The target is a homeodomain-like domain.

Target sequence: MSNPKHDWYGHAVKQVKKYPDKLIAENTAQSALWMYAINKAIKQTEGMDNGEDRMKAVQLVYFEDRYTIAGAADKLGYAEMTIRRWLSAFANLAGEYAGY

Starting nanobody, numbered sequentially like the target: QVQLQESGGGLVQPGGSLRLSCAASGFFSNMKSVGWFRQAPGKEREFVAASTLSDGSTNYADSVKGRFTISTDNAKNTVYLQMNSLNSGDTAVYYCAASYVKVLKYPPPLAFTYWGQGTQVTVSS

This is the structural model for those sequences.
Amino acid sequence: MSNPKHDWYGHAVKQVKKYPDKLIAENTAQSALWMYAINKAIKQTEGMDNGEDRMKAVQLVYFEDRYTIAGAADKLGYAEMTIRRWLSAFANLAGEYAGY
Amino acid sequence: QVQLQESGGGLVQPGGSLRLSCAASGFFSNMKSVGWFRQAPGKEREFVAASTLSDGSTNYADSVKGRFTISTDNAKNTVYLQMNSLNSGDTAVYYCAASYVKVLKYPPPLAFTYWGQGTQVTVSS
């Protein structure tokens, strides 16, 4: 059972799924902040245990938006809960770097 | 982490050619796109060329189209920029860049997560 999510978590996931093309196209101060925040979250995530596979999960589910969590788990050889935790951690990092 | 290192810059006469190389290491296999940017003194960093690694599609700045060619050797984790018919307007520091996602036709620097330190190209007679 995961910890309760922040009120802004859903907003952060929405922004991460826009990375980078939709955020660039919005061309606002807020979308530029999210671009910065997501790039920071990427660099931090790569430094974590399993950083390479964490970023593969983020790429498949958030950036490419081609896989469900179950599909990414099957493709990468991890439990679904592991993939879900990695994705949640990434969205939380992005939101924190964006100032939440 | 992804690390990028450019090489192949130098001094060349107008009309000449150079080939730049960008050696990549780390998690480069996760990258979806690569690109080249350049920056002349006192100017903003400008887009030169980009390629989407999965399908080999390419985009070029209008100022270099037909003269420059971006290519990759995925077995060597190396990105190339072949520069032909060089002129003084091509003088700049050239930077290699990489991203986890496909890029727009004319991507801004913010679209790229990783950057090399640059290699100087000088075109003078």

All structures and effects on binding here are computed estimates, untested by experiment.

What is the predicted net effect on binding when the starting design, our first template, is altered to give N30S/K102A?

Result: Essentially none, so the template stays. In CDR1, Asn30 hydrogen-bonds to the backbone of target Glu52, rests against Lys56 and bonds through its own backbone to Gln59. Serine keeps only a hydrogen bond to Glu52. In CDR3, Lys102 merely grazes the target, as does alanine.

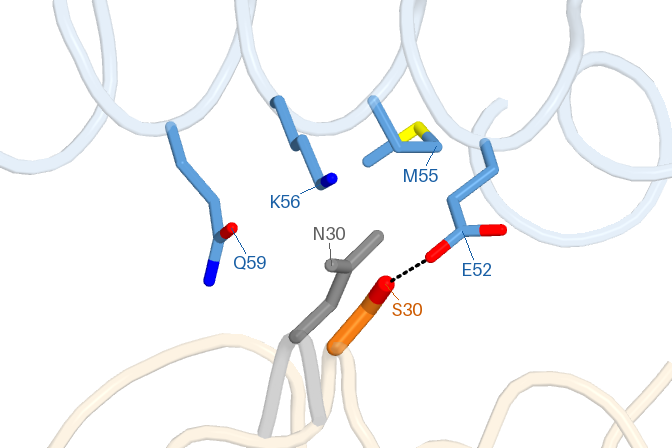
N30S beside target Glu52, Met55, Lys56 and Gln59, with the old side chain gray, the new one orange and target residues blue. Throughout, dashed lines are the polar contacts of just the one model drawn; the text goes by what most predictions agree on, which may be fewer bonds.

Tell me whether K32Y affects predicted binding.

Result: It doesn't appear to. CDR1's Lys32 forms a salt bridge with target Glu64, and tyrosine lies against that glutamate instead, perhaps an even trade. The template keeps lysine.

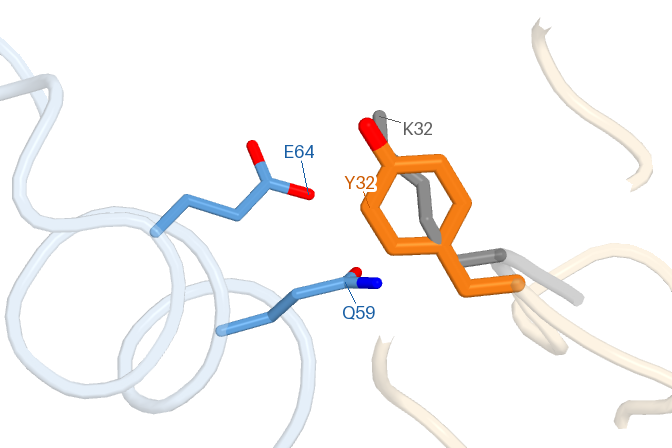
K32Y with target Gln59 and Glu64.

True or false: relative to the template, S29A would favor binding in the model.

Result: False; predicted binding is about the same, and serine stays. Ser29 in CDR1 only brushes target Glu52, so alanine, which makes no lasting contact, has little to lose.

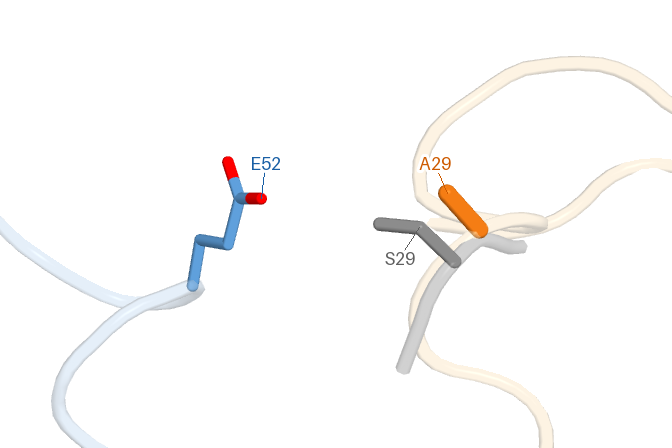
S29A with target Glu52.

What is the expected net effect on binding of N30D/L104H?

Result: A predicted net loss, and the template stands. The mutant has no reliable pose. Aspartate may be repelled by target Glu52, whose backbone Asn30 bonds to, while histidine may fit less well than CDR3's Leu104 against target Asp21. Either change could be responsible.

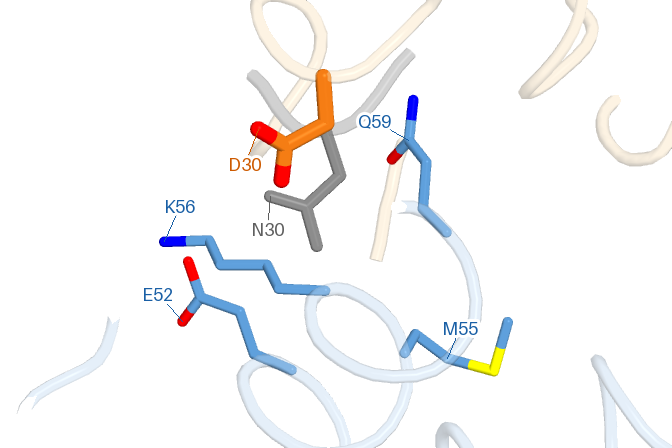
N30D with target Glu52, Met55, Lys56 and Gln59.

Tell me whether Y100H affects how the nanobody is predicted to bind.

Result: It seems to: modeled binding weakens, and tyrosine stays. CDR3's Tyr100 packs against target Ile42, Glu46, Met55 and Phe63, hydrogen-bonds to Glu46 and makes a backbone bond to Gln59. Histidine yields no trustworthy pose, probably being too small and polar to fill this largely hydrophobic site.

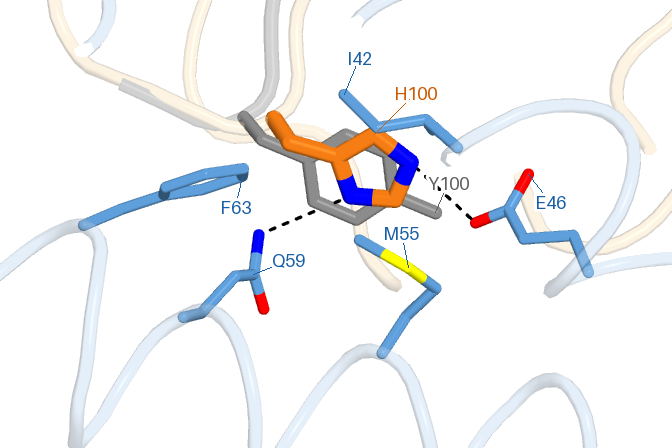
Y100H with target Ile42, Glu46, Met55, Gln59 and Phe63.

True or false: N30L/V101Y would favor binding in the model.

Result: True; predicted binding improves, and this mutant becomes the template. Leu30 gives up asparagine's hydrogen bonds and packs against target Glu52 and Lys56. In CDR3, Val101 touches target Tyr19, Pro20 and Phe63, whereas tyrosine lies against Pro20 and Asp21 and hydrogen-bonds to the latter. Neither change can be credited alone.

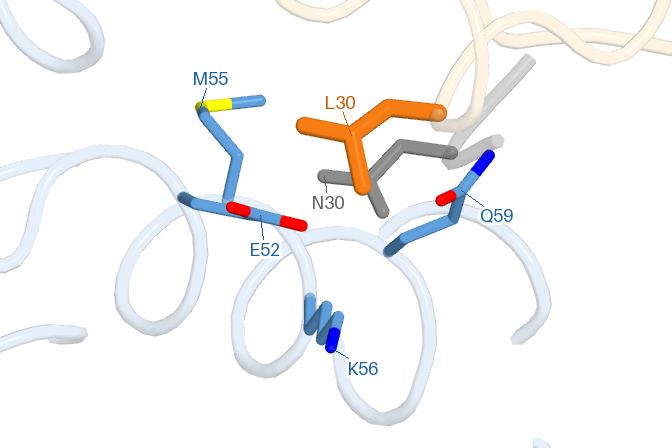
N30L with target Glu52, Met55, Lys56 and Gln59.

What is the predicted net effect on binding when the new template is altered to give Y101L?

Result: A large loss in predicted binding, so Tyr101 stays. Leucine cannot hydrogen-bond to target Asp21, and the model finds no convincing pose. Yet valine works without that bond, so leucine's shape may also be at fault.

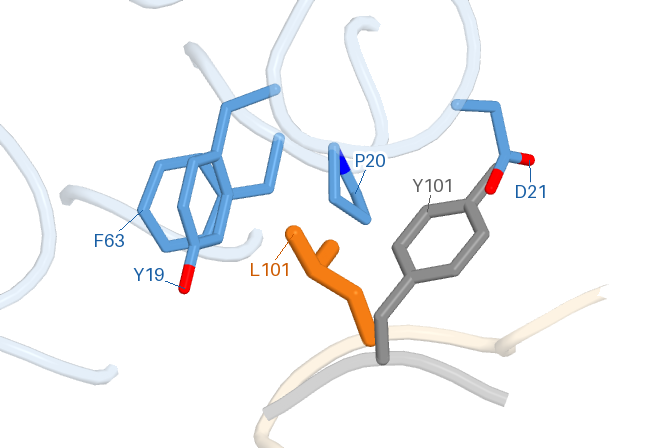
Y101L with target Tyr19, Pro20, Asp21 and Phe63.

Tell me whether F27R affects modeled binding.

Result: It seems to: predicted binding weakens sharply, and phenylalanine stays. CDR1's Phe27 lies against target Glu46 and Glu52. Arginine might seem a natural partner for these acids, but gives no dependable pose, suggesting that a flat, nonpolar ring matters more here than opposite charge.

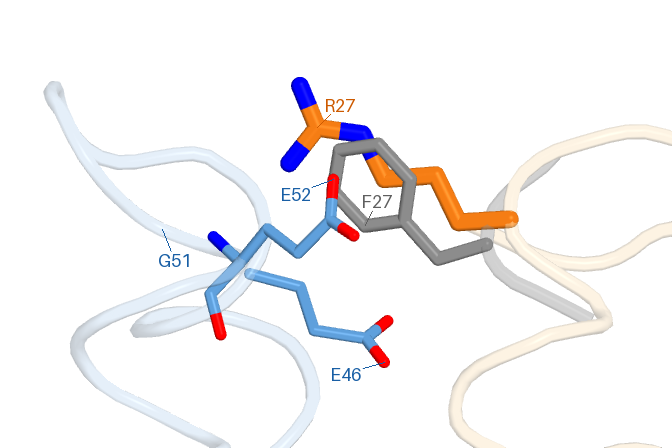
F27R with target Glu46, Gly51 and Glu52.

True or false: relative to the template, Y100R would be expected to favor binding.

Result: False; it would strongly disfavor predicted binding, and is dropped. The pose becomes uncertain. Arginine could in principle pair with target Glu46, but it would bring a charge among Ile42, Met55 and Phe63, which tyrosine's ring probably suits far better.

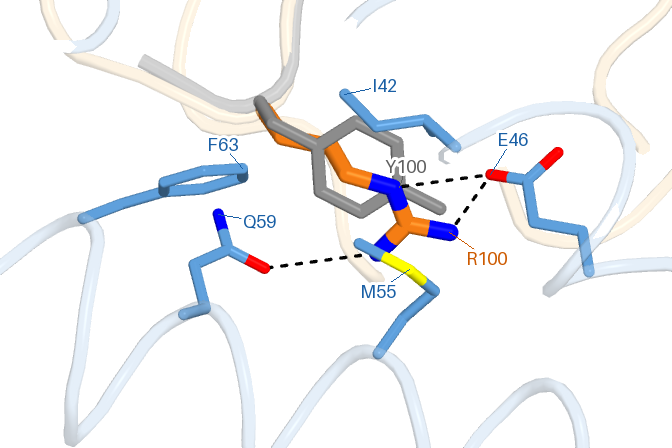
Y100R with target Ile42, Glu46, Met55, Gln59 and Phe63.

What net effect on binding does the model give for F27Y/Y100K?

Result: A large predicted loss, leaving the template unchanged. No pose is reliable. Lysine removes the ring at binder position 100, as histidine and arginine remove the tyrosine, which may be explanation enough. The added hydroxyl at position 27, beside target Glu46 and Glu52, cannot be judged separately.

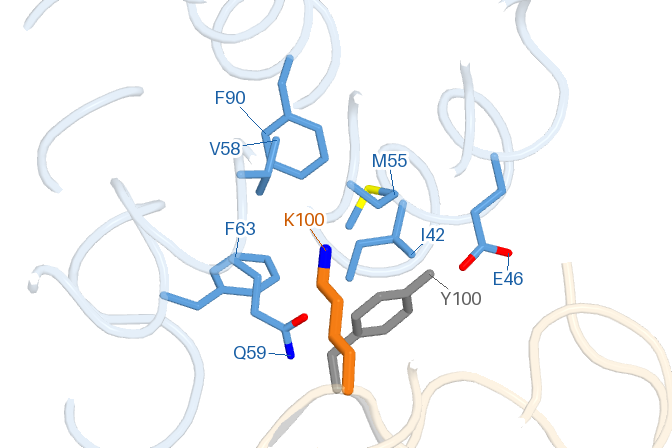
Y100K laid onto the template's pose, with target Ile42, Glu46, Met55, Val58, Gln59, Phe63 and Phe90.

Tell me whether K32F/Y101L affects predicted binding.

Result: It seems to: modeled binding is much weaker, and neither change is kept. The mutant lacks a credible pose. Phenylalanine forfeits Lys32's salt bridge to target Glu64, but Y101L is very damaging by itself, so we learn little about position 32.

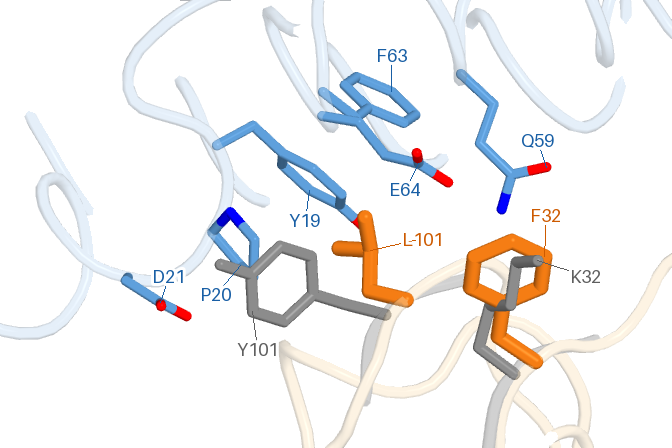
K32F/Y101L with target Tyr19, Pro20, Asp21, Gln59, Phe63 and Glu64.

True or false: L30Y/F112V would favor binding in the model.

Result: False; predicted binding falls steeply, and the template holds. The pose is again unresolved. Tyrosine may be too bulky where Leu30 meets target Glu52 and Lys56. CDR3's Phe112 hardly reaches target Asn39, but could support its own loop, so valine may share the blame.

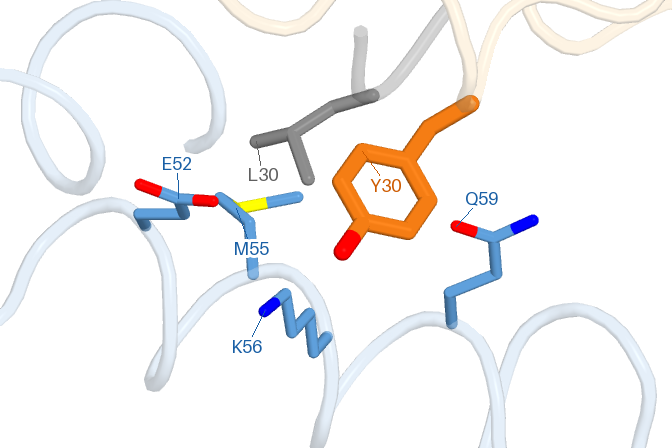
L30Y with target Glu52, Met55, Lys56 and Gln59.

What is the predicted net effect on binding when the template is altered to give T113I?

Result: A large gain in predicted binding, making this the template. CDR3's Thr113 hydrogen-bonds to target Tyr19, Asn39 and Lys43 and packs against Ile42 and Lys43. Isoleucine loses those bonds and nestles against Asn39, Ile42 and Lys43. It keeps threonine's branched shape while adding nonpolar surface, whose burial against this helix apparently outweighs the polar contacts.

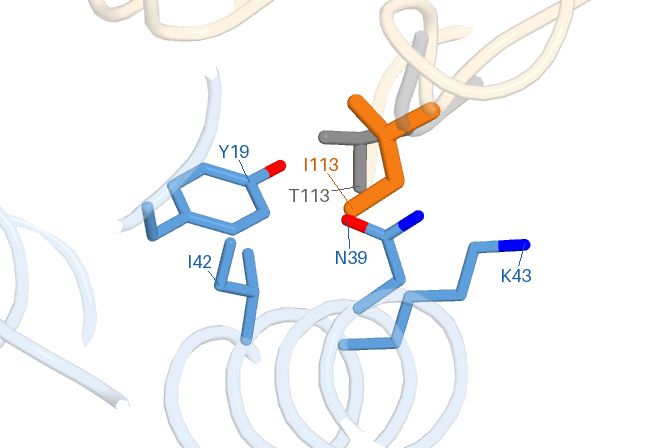
T113I with target Tyr19, Asn39, Ile42 and Lys43.

Tell me whether V103A affects modeled binding.

Result: It seems to: predicted binding improves, and Ala103 joins the template. Neither side chain at this CDR3 position holds any contact with the target, so the interface offers no explanation. An effect on loop shape is possible.

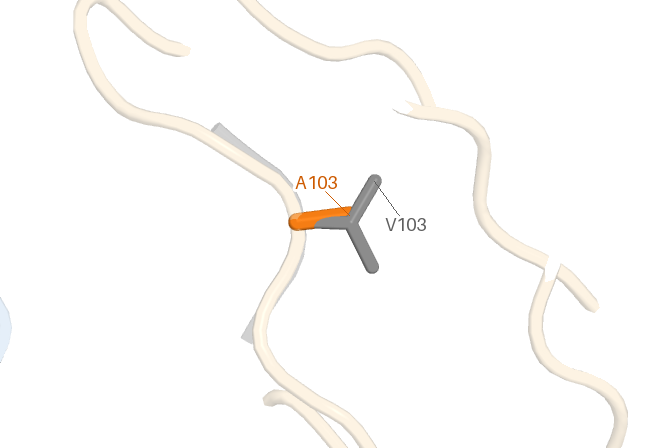
V103A, with no target residue near enough to draw.

True or false: relative to the template, L30F would favor predicted binding.

Result: False; modeled binding drops markedly, and leucine stays. Phenylalanine still meets target Glu52 and Lys56, but the backbone bond Leu30 now makes to Gln59 disappears. Binder Gln1 also loses a backbone bond to target Glu46, while binder Leu110 gains one to Asn39. The bulky ring seems to shift the nanobody.

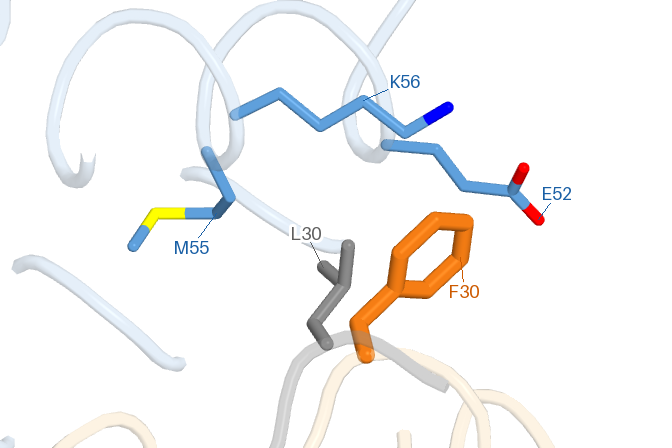
L30F with target Glu52, Met55 and Lys56.

What is the expected net effect on binding of L30N/Y101V?

Result: A predicted net gain, giving a new template with both starting residues restored. Asn30 regains its bond to the backbone of target Glu52, and Val101 exchanges Asp21 for Phe63 while staying against Pro20. Binder Phe27 now reaches target Gly51, binder Ser29 bonds to Glu52, and binder Leu110 meets Ile24. The preferred pair evidently depends on context, which now includes Ile113 and Ala103.

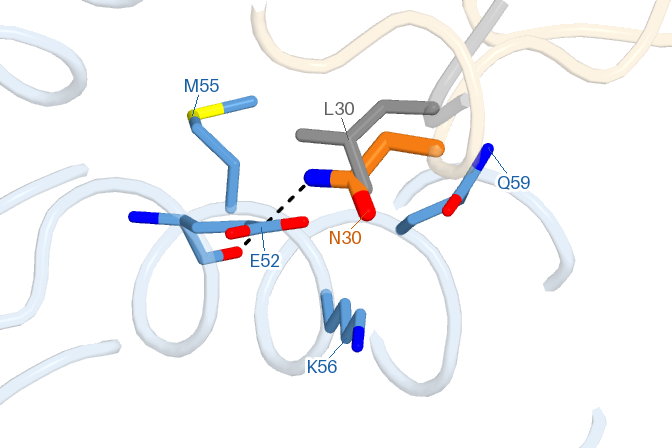
L30N with target Glu52, Met55, Lys56 and Gln59.

Tell me whether S29D affects predicted binding.

Result: It doesn't appear to, and serine stays. Aspartate replaces the hydrogen bond to target Glu52 with a nearby like charge. That costs surprisingly little, perhaps because the position is peripheral, consistent with its earlier tolerance of alanine.

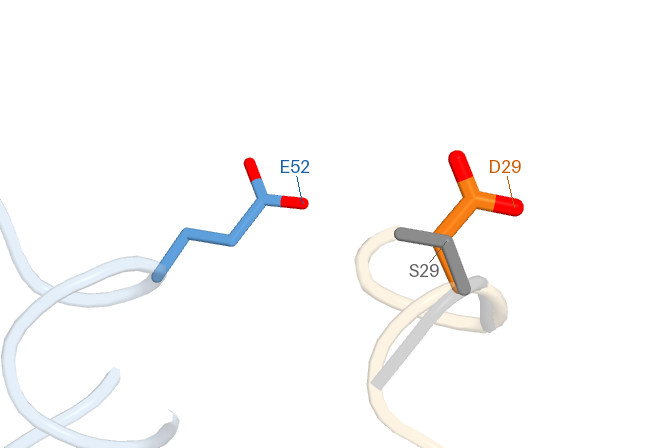
S29D with target Glu52.

True or false: Y114K would favor binding in the model.

Result: False; predicted binding is far weaker, so tyrosine stays. CDR3's Tyr114 hydrogen-bonds to target Glu46, and lysine forms a salt bridge there instead. But binder Gln1 and Ser29 lose their bonds to Glu46 and Glu52, and binder Leu110 trades Ile24 for Asn39 as Leu104 takes its place. The ring may help hold the arrangement together.

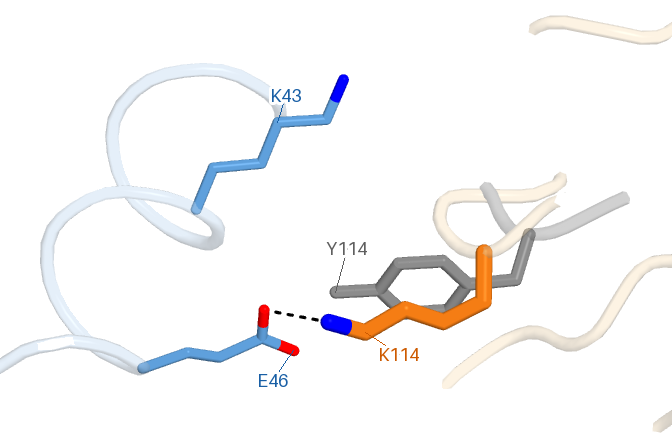
Y114K with target Lys43 and Glu46.

What is the predicted net effect on binding of F27W/S29T?

Result: A large loss in modeled binding, and the template stays. Tryptophan covers target Glu46, Gly51 and Glu52 as phenylalanine does, but threonine lets go of Glu52. Despite new contacts from CDR3, binder Gln1 and Asn30 lose bonds to Glu46 and Glu52, and binder Leu110 leaves Ile24. Since position 29 tolerates other changes, the larger ring is the likelier cause, though it is not tested alone.

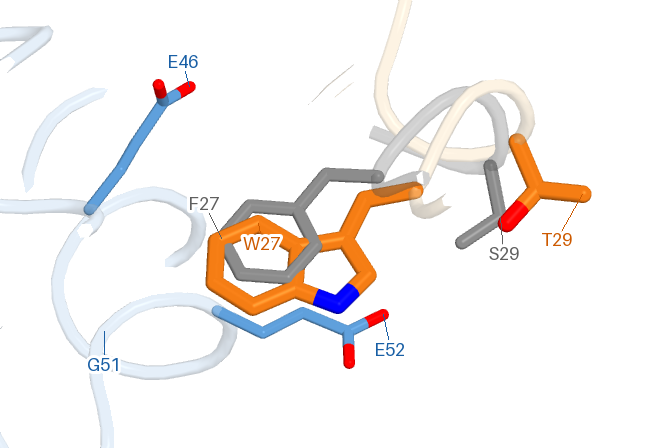
F27W/S29T with target Glu46, Gly51 and Glu52.

The best design overall is the starting nanobody with V103A/T113I. It has a confidently modeled interface and is predicted to bind far better than the start.

Final sequence: QVQLQESGGGLVQPGGSLRLSCAASGFFSNMKSVGWFRQAPGKEREFVAASTLSDGSTNYADSVKGRFTISTDNAKNTVYLQMNSLNSGDTAVYYCAASYVKALKYPPPLAFIYWGQGTQVTVSS

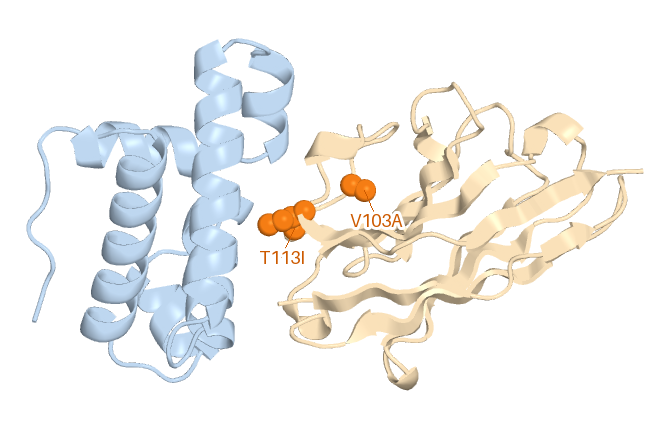
The final complex, with the target pale blue, the binder pale orange and side chains that differ from the start as orange spheres.

What, then, does this target want? The predictions favor close packing against its helices. In CDR3, that means tyrosine at 100, among target Ile42, Met55 and Phe63 and bonded to Glu46; isoleucine at 113, against Asn39, Ile42 and Lys43; and tyrosine at 114, also bonded to Glu46. In CDR1, it means phenylalanine at 27, over target Glu46, Gly51 and Glu52.

In this setting, the predictions prefer a modest-sized asparagine at binder position 30 together with valine at 101, and alanine at 103. Position 29 is forgiving, and 32 accepts lysine or tyrosine. They disfavor bulky rings at 30, leucine at 101, histidine at 100, and trading the aromatics at 27, 100 or 114 for positive charges, however inviting the target's glutamates look.